Mutating an antibody Fv against a 2Fe-2S ferredoxin-type protein

The target was a 2Fe-2S ferredoxin-type domain-containing protein from Pseudomonadota: MSEPISVHVTTREGEQRTVTQGADHQTLMQVLYDEDIGVEAICGGCISCATCHVLIEPEWMSKLPERDQAELMLLQYAEHYDPDRSRLSCQLELGPEIDGMPLTIAPEE

The starting Fv, numbered sequentially along each chain, was: VH: QVQLVQSGAEVKKPGASVKVSCKGSGYTFTDYFLHWVRQAPGQRLEWIGEINPENSYTKYNQKFKGRVTLTVDISASTAYMELSSLRSEDTAVYYCARLDVVDLDLVDIWGQGTLVTVSS VL: DVVMTQSPLSLPVTPGEPASISCRSSQSFNERFALGFFNWYLQKPGQSPQLLIYGVSNRASGVPDRFSGSGSGTDFTLKISRVEAEDVGVYYCMQMLQTPYTFGQGTKVEIK

The predicted pose of the binder on its target:
Amino acid sequence: MSEPISVHVTTREGEQRTVTQGADHQTLMQVLYDEDIGVEAICGGCISCATCHVLIEPEWMSKLPERDQAELMLLQYAEHYDPDRSRLSCQLELGPEIDGMPLTIAPEE
Amino acid sequence: QVQLVQSGAEVKKPGASVKVSCKGSGYTFTDYFLHWVRQAPGQRLEWIGEINPENSYTKYNQKFKGRVTLTVDISASTAYMELSSLRSEDTAVYYCARLDVVDLDLVDIWGQGTLVTVSS
Amino acid sequence: DVVMTQSPLSLPVTPGEPASISCRSSQSFNERFALGFFNWYLQKPGQSPQLLIYGVSNRASGVPDRFSGSGSGTDFTLKISRVEAEDVGVYYCMQMLQTPYTFGQGTKVEIK
Repeated sequence: MSEPISVHVTTREGEQRTVTQGADHQTLMQVLYDEDIGVEAICGGCISCATCHVLIEPEWMSKLPERDQAELMLLQYAEHYDPDRSRLSCQLELGPEIDGMPLTIAPEE
Repeated sequence: QVQLVQSGAEVKKPGASVKVSCKGSGYTFTDYFLHWVRQAPGQRLEWIGEINPENSYTKYNQKFKGRVTLTVDISASTAYMELSSLRSEDTAVYYCARLDVVDLDLVDIWGQGTLVTVSS
Repeated sequence: DVVMTQSPLSLPVTPGEPASISCRSSQSFNERFALGFFNWYLQKPGQSPQLLIYGVSNRASGVPDRFSGSGSGTDFTLKISRVEAEDVGVYYCMQMLQTPYTFGQGTKVEIK
């Protein structure tokens, strides 16, 4: 349904990588998890935990869907919550609107 | 006192639309999501959707997507739920609610409910 | 959708006796983050639902200490240590972790 996209990731260690959507990936979390970038998927792709926390550049945040109440509440309990940058990568569907997006993996909870 | 006060009962025919209002008072209206929940006679509570009054962000239960529209009028501190293409199974009490699942100092607040009856 | 399954659906009780209501979720709540989004509501006859327990085990303001909640994973329990006449109504569990937010079928508690 959509063409593969890539994102530019800064890991917790400061390493910069470009990762590309695989055939079975629907969400940003799935890409990050399969590339072993330190995103935990404790909920297994369910929308039920904050372990997939990423930091998005503010100028890219406006291109993303709004956070629903559940996402906002989970993020607000995260130790490194930044209201201008924080997203749960399990809530971000892969599509052309995020192709080339830079992001940082949030510090470990 | 924090309150949510809803508009009165409605009787509608199949195929019509209904618009229920929910006025908030006693708190800063834009600080909290509002939710709509319904309860058909003898049935469980059913979540319809949510709206963030600050930016009008909405999310709907997919069961109702295409038939329900949530809106707010910030200047009147009032939320609205419009349900179209009504069927007899839409007969229910409709509630608005401020649902807070993370703040220990906040009280969950529900409107008094609005009975919508759909009959020919 | 997350399915919340309550047991029993009807619970006649004698005043002064304990009562227990179970709720089972079709998806697991993660203990580190997700327990805060499991709630219990009481709907007294002719009234709107009222929050009773939030975050599995925290009593809402004004809720008597005879009410307690517990559980983890997929299994949750509401207990009333000594049922009183004002406790009659329908009890619902609810998850607010992922949309659509869902409720259990309800457990009708009544005095026999």

All structures and binding changes here came from computational prediction, and none was measured in the lab.

1. The first step was VH E50N in CDR-H2, and its predicted affinity came out behind that of the parent, the starting Fv. VH Glu50 had hydrogen-bonded to the backbone of target Gln69 while sitting near the like charge of target Asp68. Asparagine removed that repulsion, but the variant could not be placed reliably on the target. Glutamate's reach may have mattered more than the charge conflict.

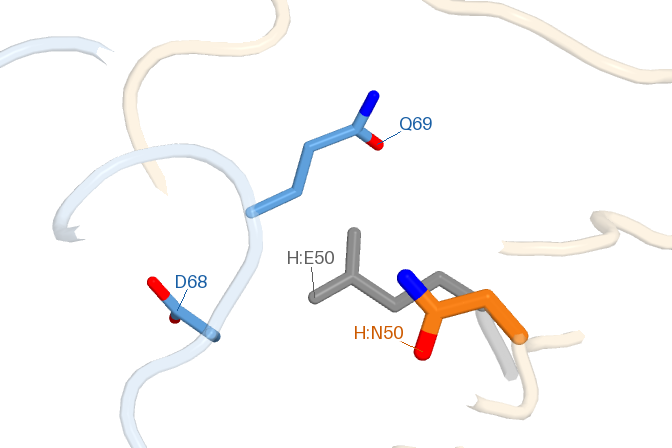
VH E50N beside target Asp68 and Gln69, with the old side chain gray, the new one orange and target residues blue. These views use one predicted model apiece and draw its polar contacts as dashes; the description keeps to bonds found in a majority of the models.

2. VH Y57L, also in CDR-H2, was predicted to make the Fv a looser binder than the parent. VH Tyr57 had lain against the target loop of Glu66, Arg67 and Asp68. The leucine variant gave no trustworthy complex, so it was only an inference that a broad ring with a polar tip suited this charged surface better.

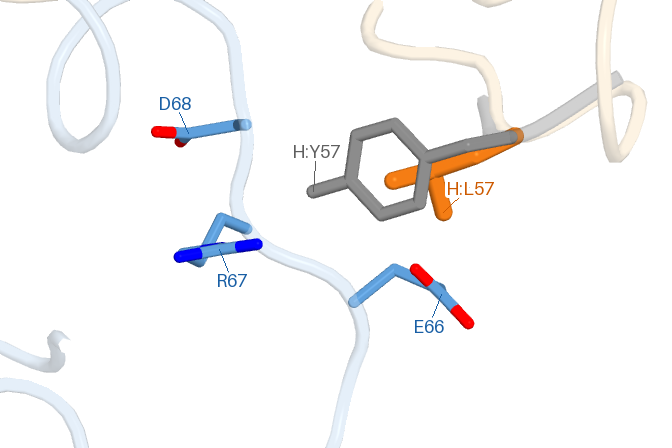
VH Y57L near target Glu66, Arg67 and Asp68.

3. The Fv carrying VL F33I and G36H in CDR-L1 outperformed the parent in modelled binding and became the new parent. VL Phe33 had touched target Cys49, Ala50, Leu74 and Glu109, whereas isoleucine settled against Leu74, Tyr77 and Ala78. VL Gly36 had made no consistent contact, and histidine there reached target Tyr77. That tyrosine also gained packing from VH Val101 and a hydrogen bond from the VH Leu104 backbone, while VH Asp100 bonded to target Gln69. Enclosing Tyr77 plausibly helped, though neither mutation could be credited alone.

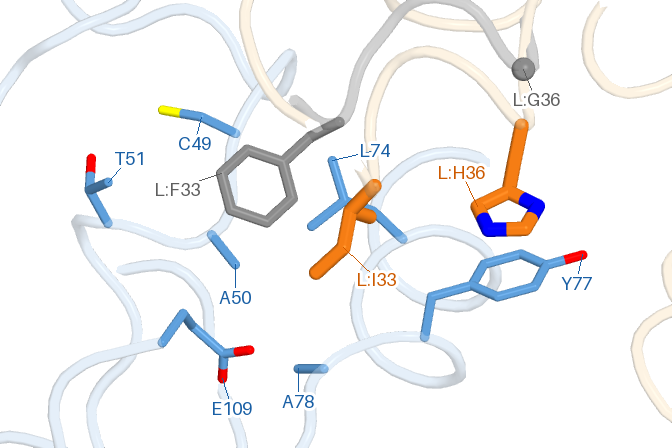
VL F33I and G36H with target residues including Cys49, Ala50, Leu74, Tyr77 and Ala78.

4. With VL Y101F in CDR-L3, computed affinity came out ahead of the parent's, and the mutation was carried forward. VL Tyr101 had rested on target Ala70 and hydrogen-bonded to its backbone, while phenylalanine only grazed Ala70 and Met73. The contacts did not explain the gain. Perhaps burying the hydroxyl had cost more than its bond repaid.

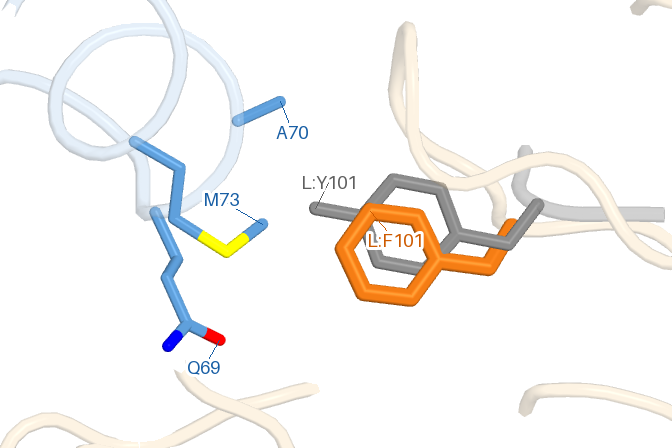
VL Y101F beside target Gln69, Ala70 and Met73.

5. VL L97V in CDR-L3 was predicted to loosen binding greatly, so the parent stayed. VL Leu97 had leaned on target Ile47, but the shorter valine met Ser48 instead, and the bond from VH Asp100 to target Gln69 disappeared. Leucine's length may have been needed to reach its hydrophobic partner.

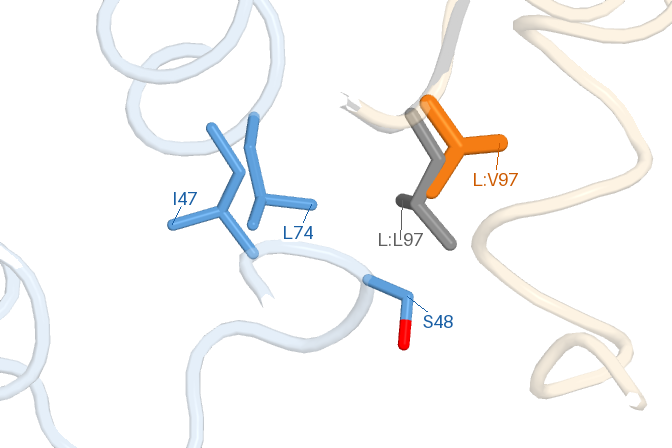
VL L97V with target Ile47, Ser48 and Leu74.

6. The variant combining VL H36W and M96I underperformed the parent in modelled binding and was dropped. Tryptophan touched target Tyr77, as histidine had. In CDR-L3, VL Met96 had packed against target Met73, whereas isoleucine merely brushed Ala70. VH Val102 gained contact with target Tyr77, but VH Leu104 lost its hold there and VH Asp100 lost its bond to target Gln69. Either the bulkier ring or the loss of flexible methionine could have been responsible.

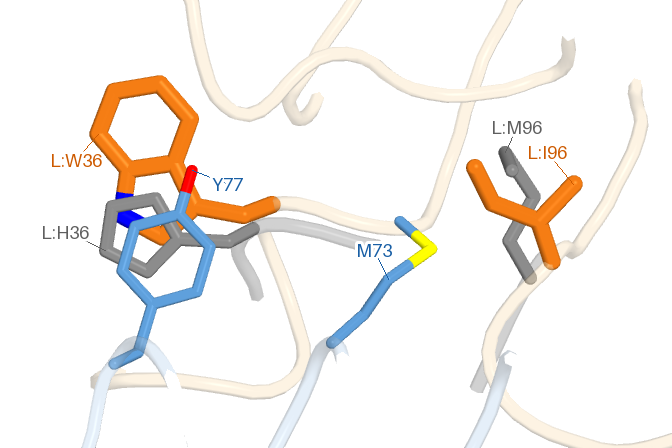
VL H36W and M96I near target Met73 and Tyr77.

7. For VH F33Y in CDR-H1, predicted affinity fell behind the parent's. VH Phe33 had covered target Asp68, Gln69 and Leu72. Tyrosine kept the last two and added a hydrogen bond to the backbone of target Arg67, but no longer packed against Asp68. The new bond may not have paid for stripping water from the hydroxyl, and phenylalanine stayed.

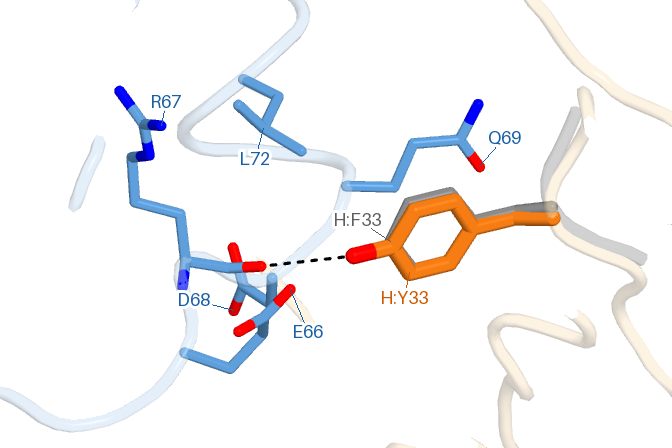
VH F33Y among target Glu66, Arg67, Asp68, Gln69 and Leu72.

8. VH K59R in CDR-H2 made the Fv a far looser binder than the parent in the prediction. VH Lys59 had packed against target Asp68 and formed a salt bridge with it. Arginine kept the charge, yet no dependable binding mode emerged. Its larger, flat guanidinium group possibly did not fit where lysine's amine had.

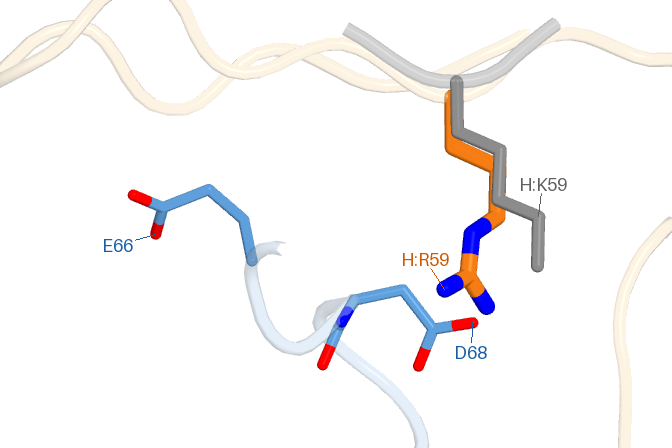
VH K59R, overlaid on the parent's pose, near target Glu66 and Asp68.

9. Carrying VH K59R together with VL S28T, the Fv fell far short of the parent in computed binding. VL Ser28, in CDR-L1, had had no lasting contact with the target, and the variant's placement was again uncertain. Since arginine alone had been enough for a large drop, the likely cause was disturbance of the salt bridge to target Asp68, with no rescue from threonine.

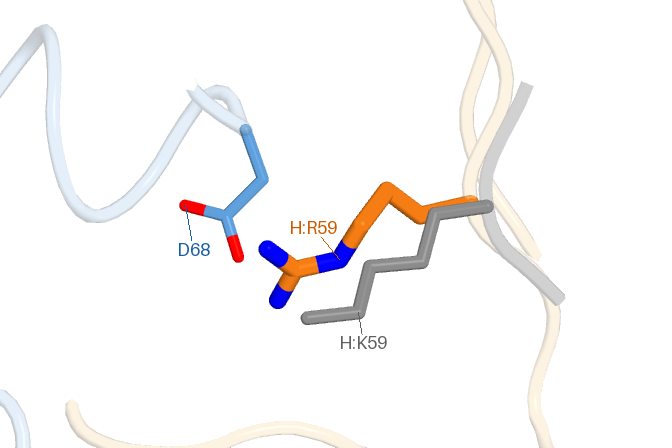
VH K59R in the double variant, overlaid on the parent's pose, beside target Asp68.

10. The predicted affinity of VH L104D, in CDR-H3, came out about even with that of the parent, which was retained. VH Leu104 had held target Tyr77 through packing and a backbone hydrogen bond, while aspartate made no stable contact. VH Val101 also lost target Met73. New contacts may have compensated: VL Glu31 met target Ala50, VL Leu97 met target Leu74, and VL Gln98 bonded to the backbone of target Ser48.

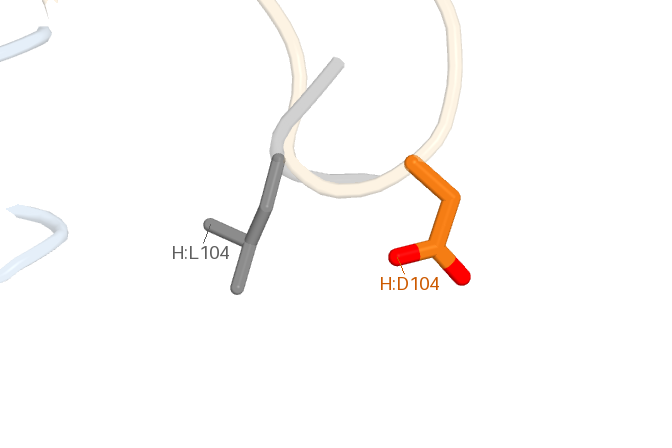
VH L104D, with the parent overlaid on the variant's pose and no target residue close enough to draw.

11. VH L99F in CDR-H3 was predicted to make the Fv a tighter binder, and this variant became the parent. Both residues hydrogen-bonded to target Gln69 through their own backbone. Elsewhere, VL Gln98 gained a bond to the target Ser48 backbone, and VH Asp100 lost its bond to Gln69. The ring added no direct contact, so it may have acted by adjusting how the binder's loops packed together.

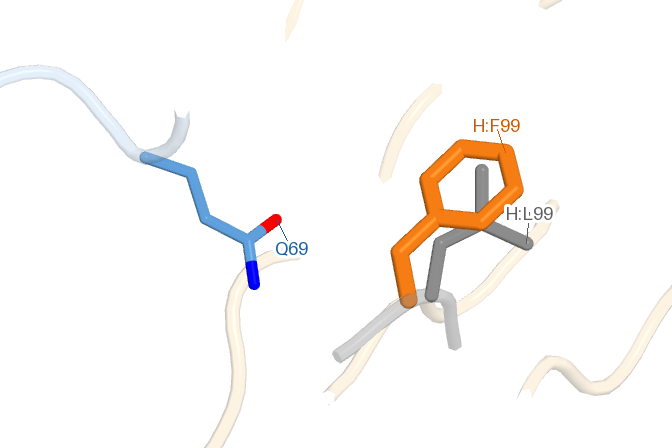
VH L99F beside target Gln69.

12. The Fv with VH E50D greatly underperformed the parent in modelled binding and was discarded. Glutamate had bonded to the backbone of target Gln69, but aspartate, one methylene shorter, scarcely reached that residue. Hydrogen bonds from VL Gln98 to target Ser48 and from VL Thr99 to target Asp68 also vanished. Together with step 1, this suggested that the position needed length, whether or not the charge was kept.

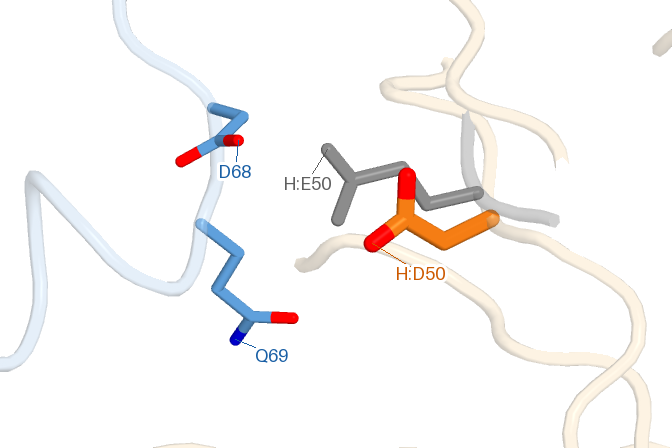
VH E50D near target Asp68 and Gln69.

13. With VL Q98K in CDR-L3, computed affinity was roughly level with the parent's, and glutamine stayed. Lysine preserved the packing against target Ile47 but gave up the bond to the Ser48 backbone. That bond therefore seemed dispensable, and an unlikely explanation for the gain in step 11.

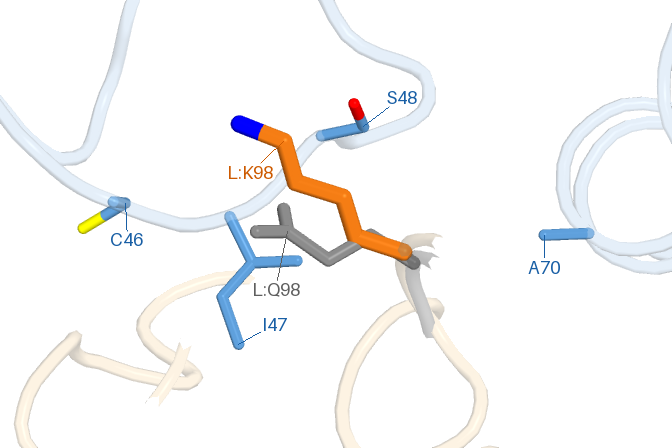
VL Q98K with target Cys46, Ile47, Ser48 and Ala70.

14. VH F33W was predicted to leave binding neither appreciably tighter nor looser than the parent's, and it was not adopted. Tryptophan covered target Asp68, Gln69 and Leu72, just as phenylalanine had. The site apparently had room for a larger ring, which pointed to the hydroxyl as tyrosine's problem in step 7.

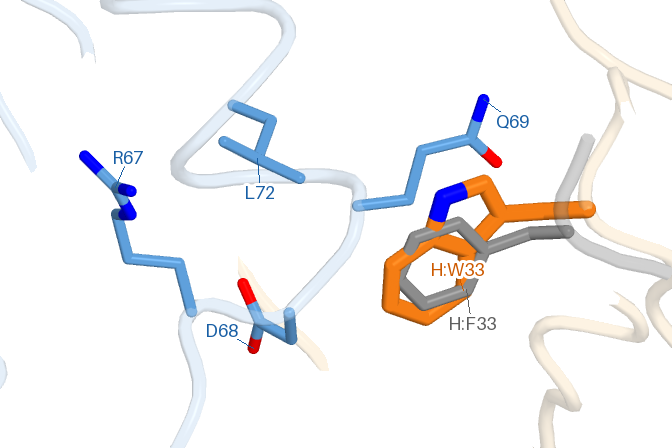
VH F33W among target Arg67, Asp68, Gln69 and Leu72.

15. The Fv carrying VH F33H and VL H36I trailed the parent by a wide margin in predicted binding. Histidine only skimmed target Arg67, Gln69 and Leu72, losing phenylalanine's firmer packing, while VL Ile36 still met target Tyr77. The Fv shifted on the target, and VL Gln27 lost contact with target Ile47 as VL Gln98 lost its bond to target Ser48. The smaller, more polar ring at VH 33 was a plausible cause, but neither mutation was tested alone.

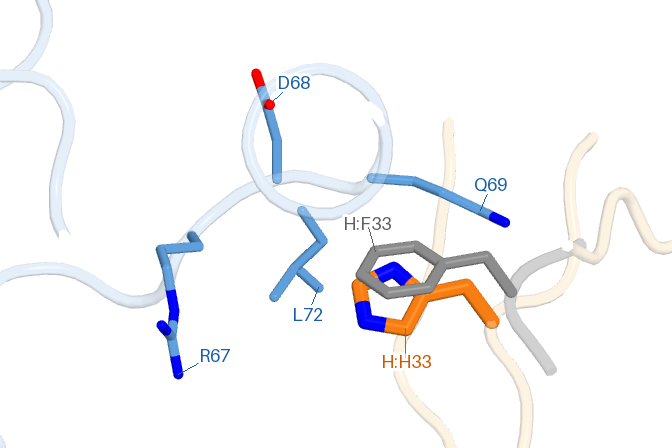
VH F33H near target Arg67, Asp68, Gln69 and Leu72.

The best design came from step 11 and carried VL F33I, G36H and Y101F plus VH L99F: VH: QVQLVQSGAEVKKPGASVKVSCKGSGYTFTDYFLHWVRQAPGQRLEWIGEINPENSYTKYNQKFKGRVTLTVDISASTAYMELSSLRSEDTAVYYCARFDVVDLDLVDIWGQGTLVTVSS VL: DVVMTQSPLSLPVTPGEPASISCRSSQSFNERIALHFFNWYLQKPGQSPQLLIYGVSNRASGVPDRFSGSGSGTDFTLKISRVEAEDVGVYYCMQMLQTPFTFGQGTKVEIK

It was predicted to bind far better than the starting Fv, with moderate confidence in the modelled interface.

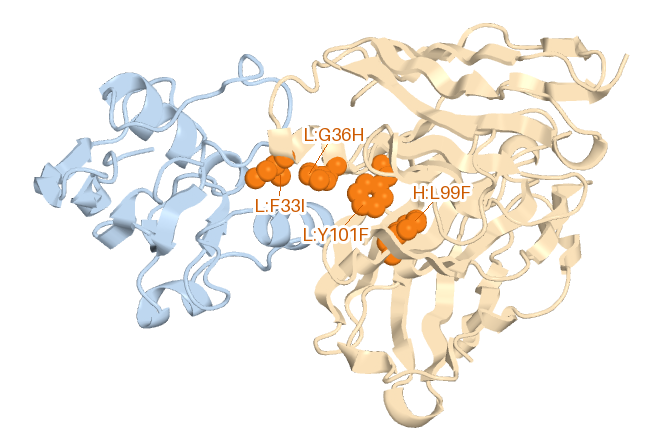
The final complex, with the target pale blue, the Fv pale orange and the side chains that differ from the start as orange spheres.

Along the target stretch from Glu66 to Leu72, the predictions favored keeping VH Lys59 for its salt bridge to Asp68, VH Glu50 for its reach to the Gln69 backbone, and VH Tyr57 against the loop. VH 33 did best with a largely nonpolar aromatic, phenylalanine or tryptophan, and VH 99 preferred phenylalanine to leucine.

On the target's helical face of Ala70, Met73, Leu74 and Tyr77, they favored phenylalanine at VL 101 and the pairing of VL Ile33 with VL His36. Beside target Ile47 they preferred leucine at VL 97, while VL 98 tolerated lysine. VH 104 likewise tolerated aspartate despite losing target Tyr77.

The changes to avoid were shorter side chains at VH 50 and VL 97, leucine at VH 57, arginine at VH 59, and ring hydroxyls at VH 33 and VL 101, even though both tyrosines made hydrogen bonds to the target.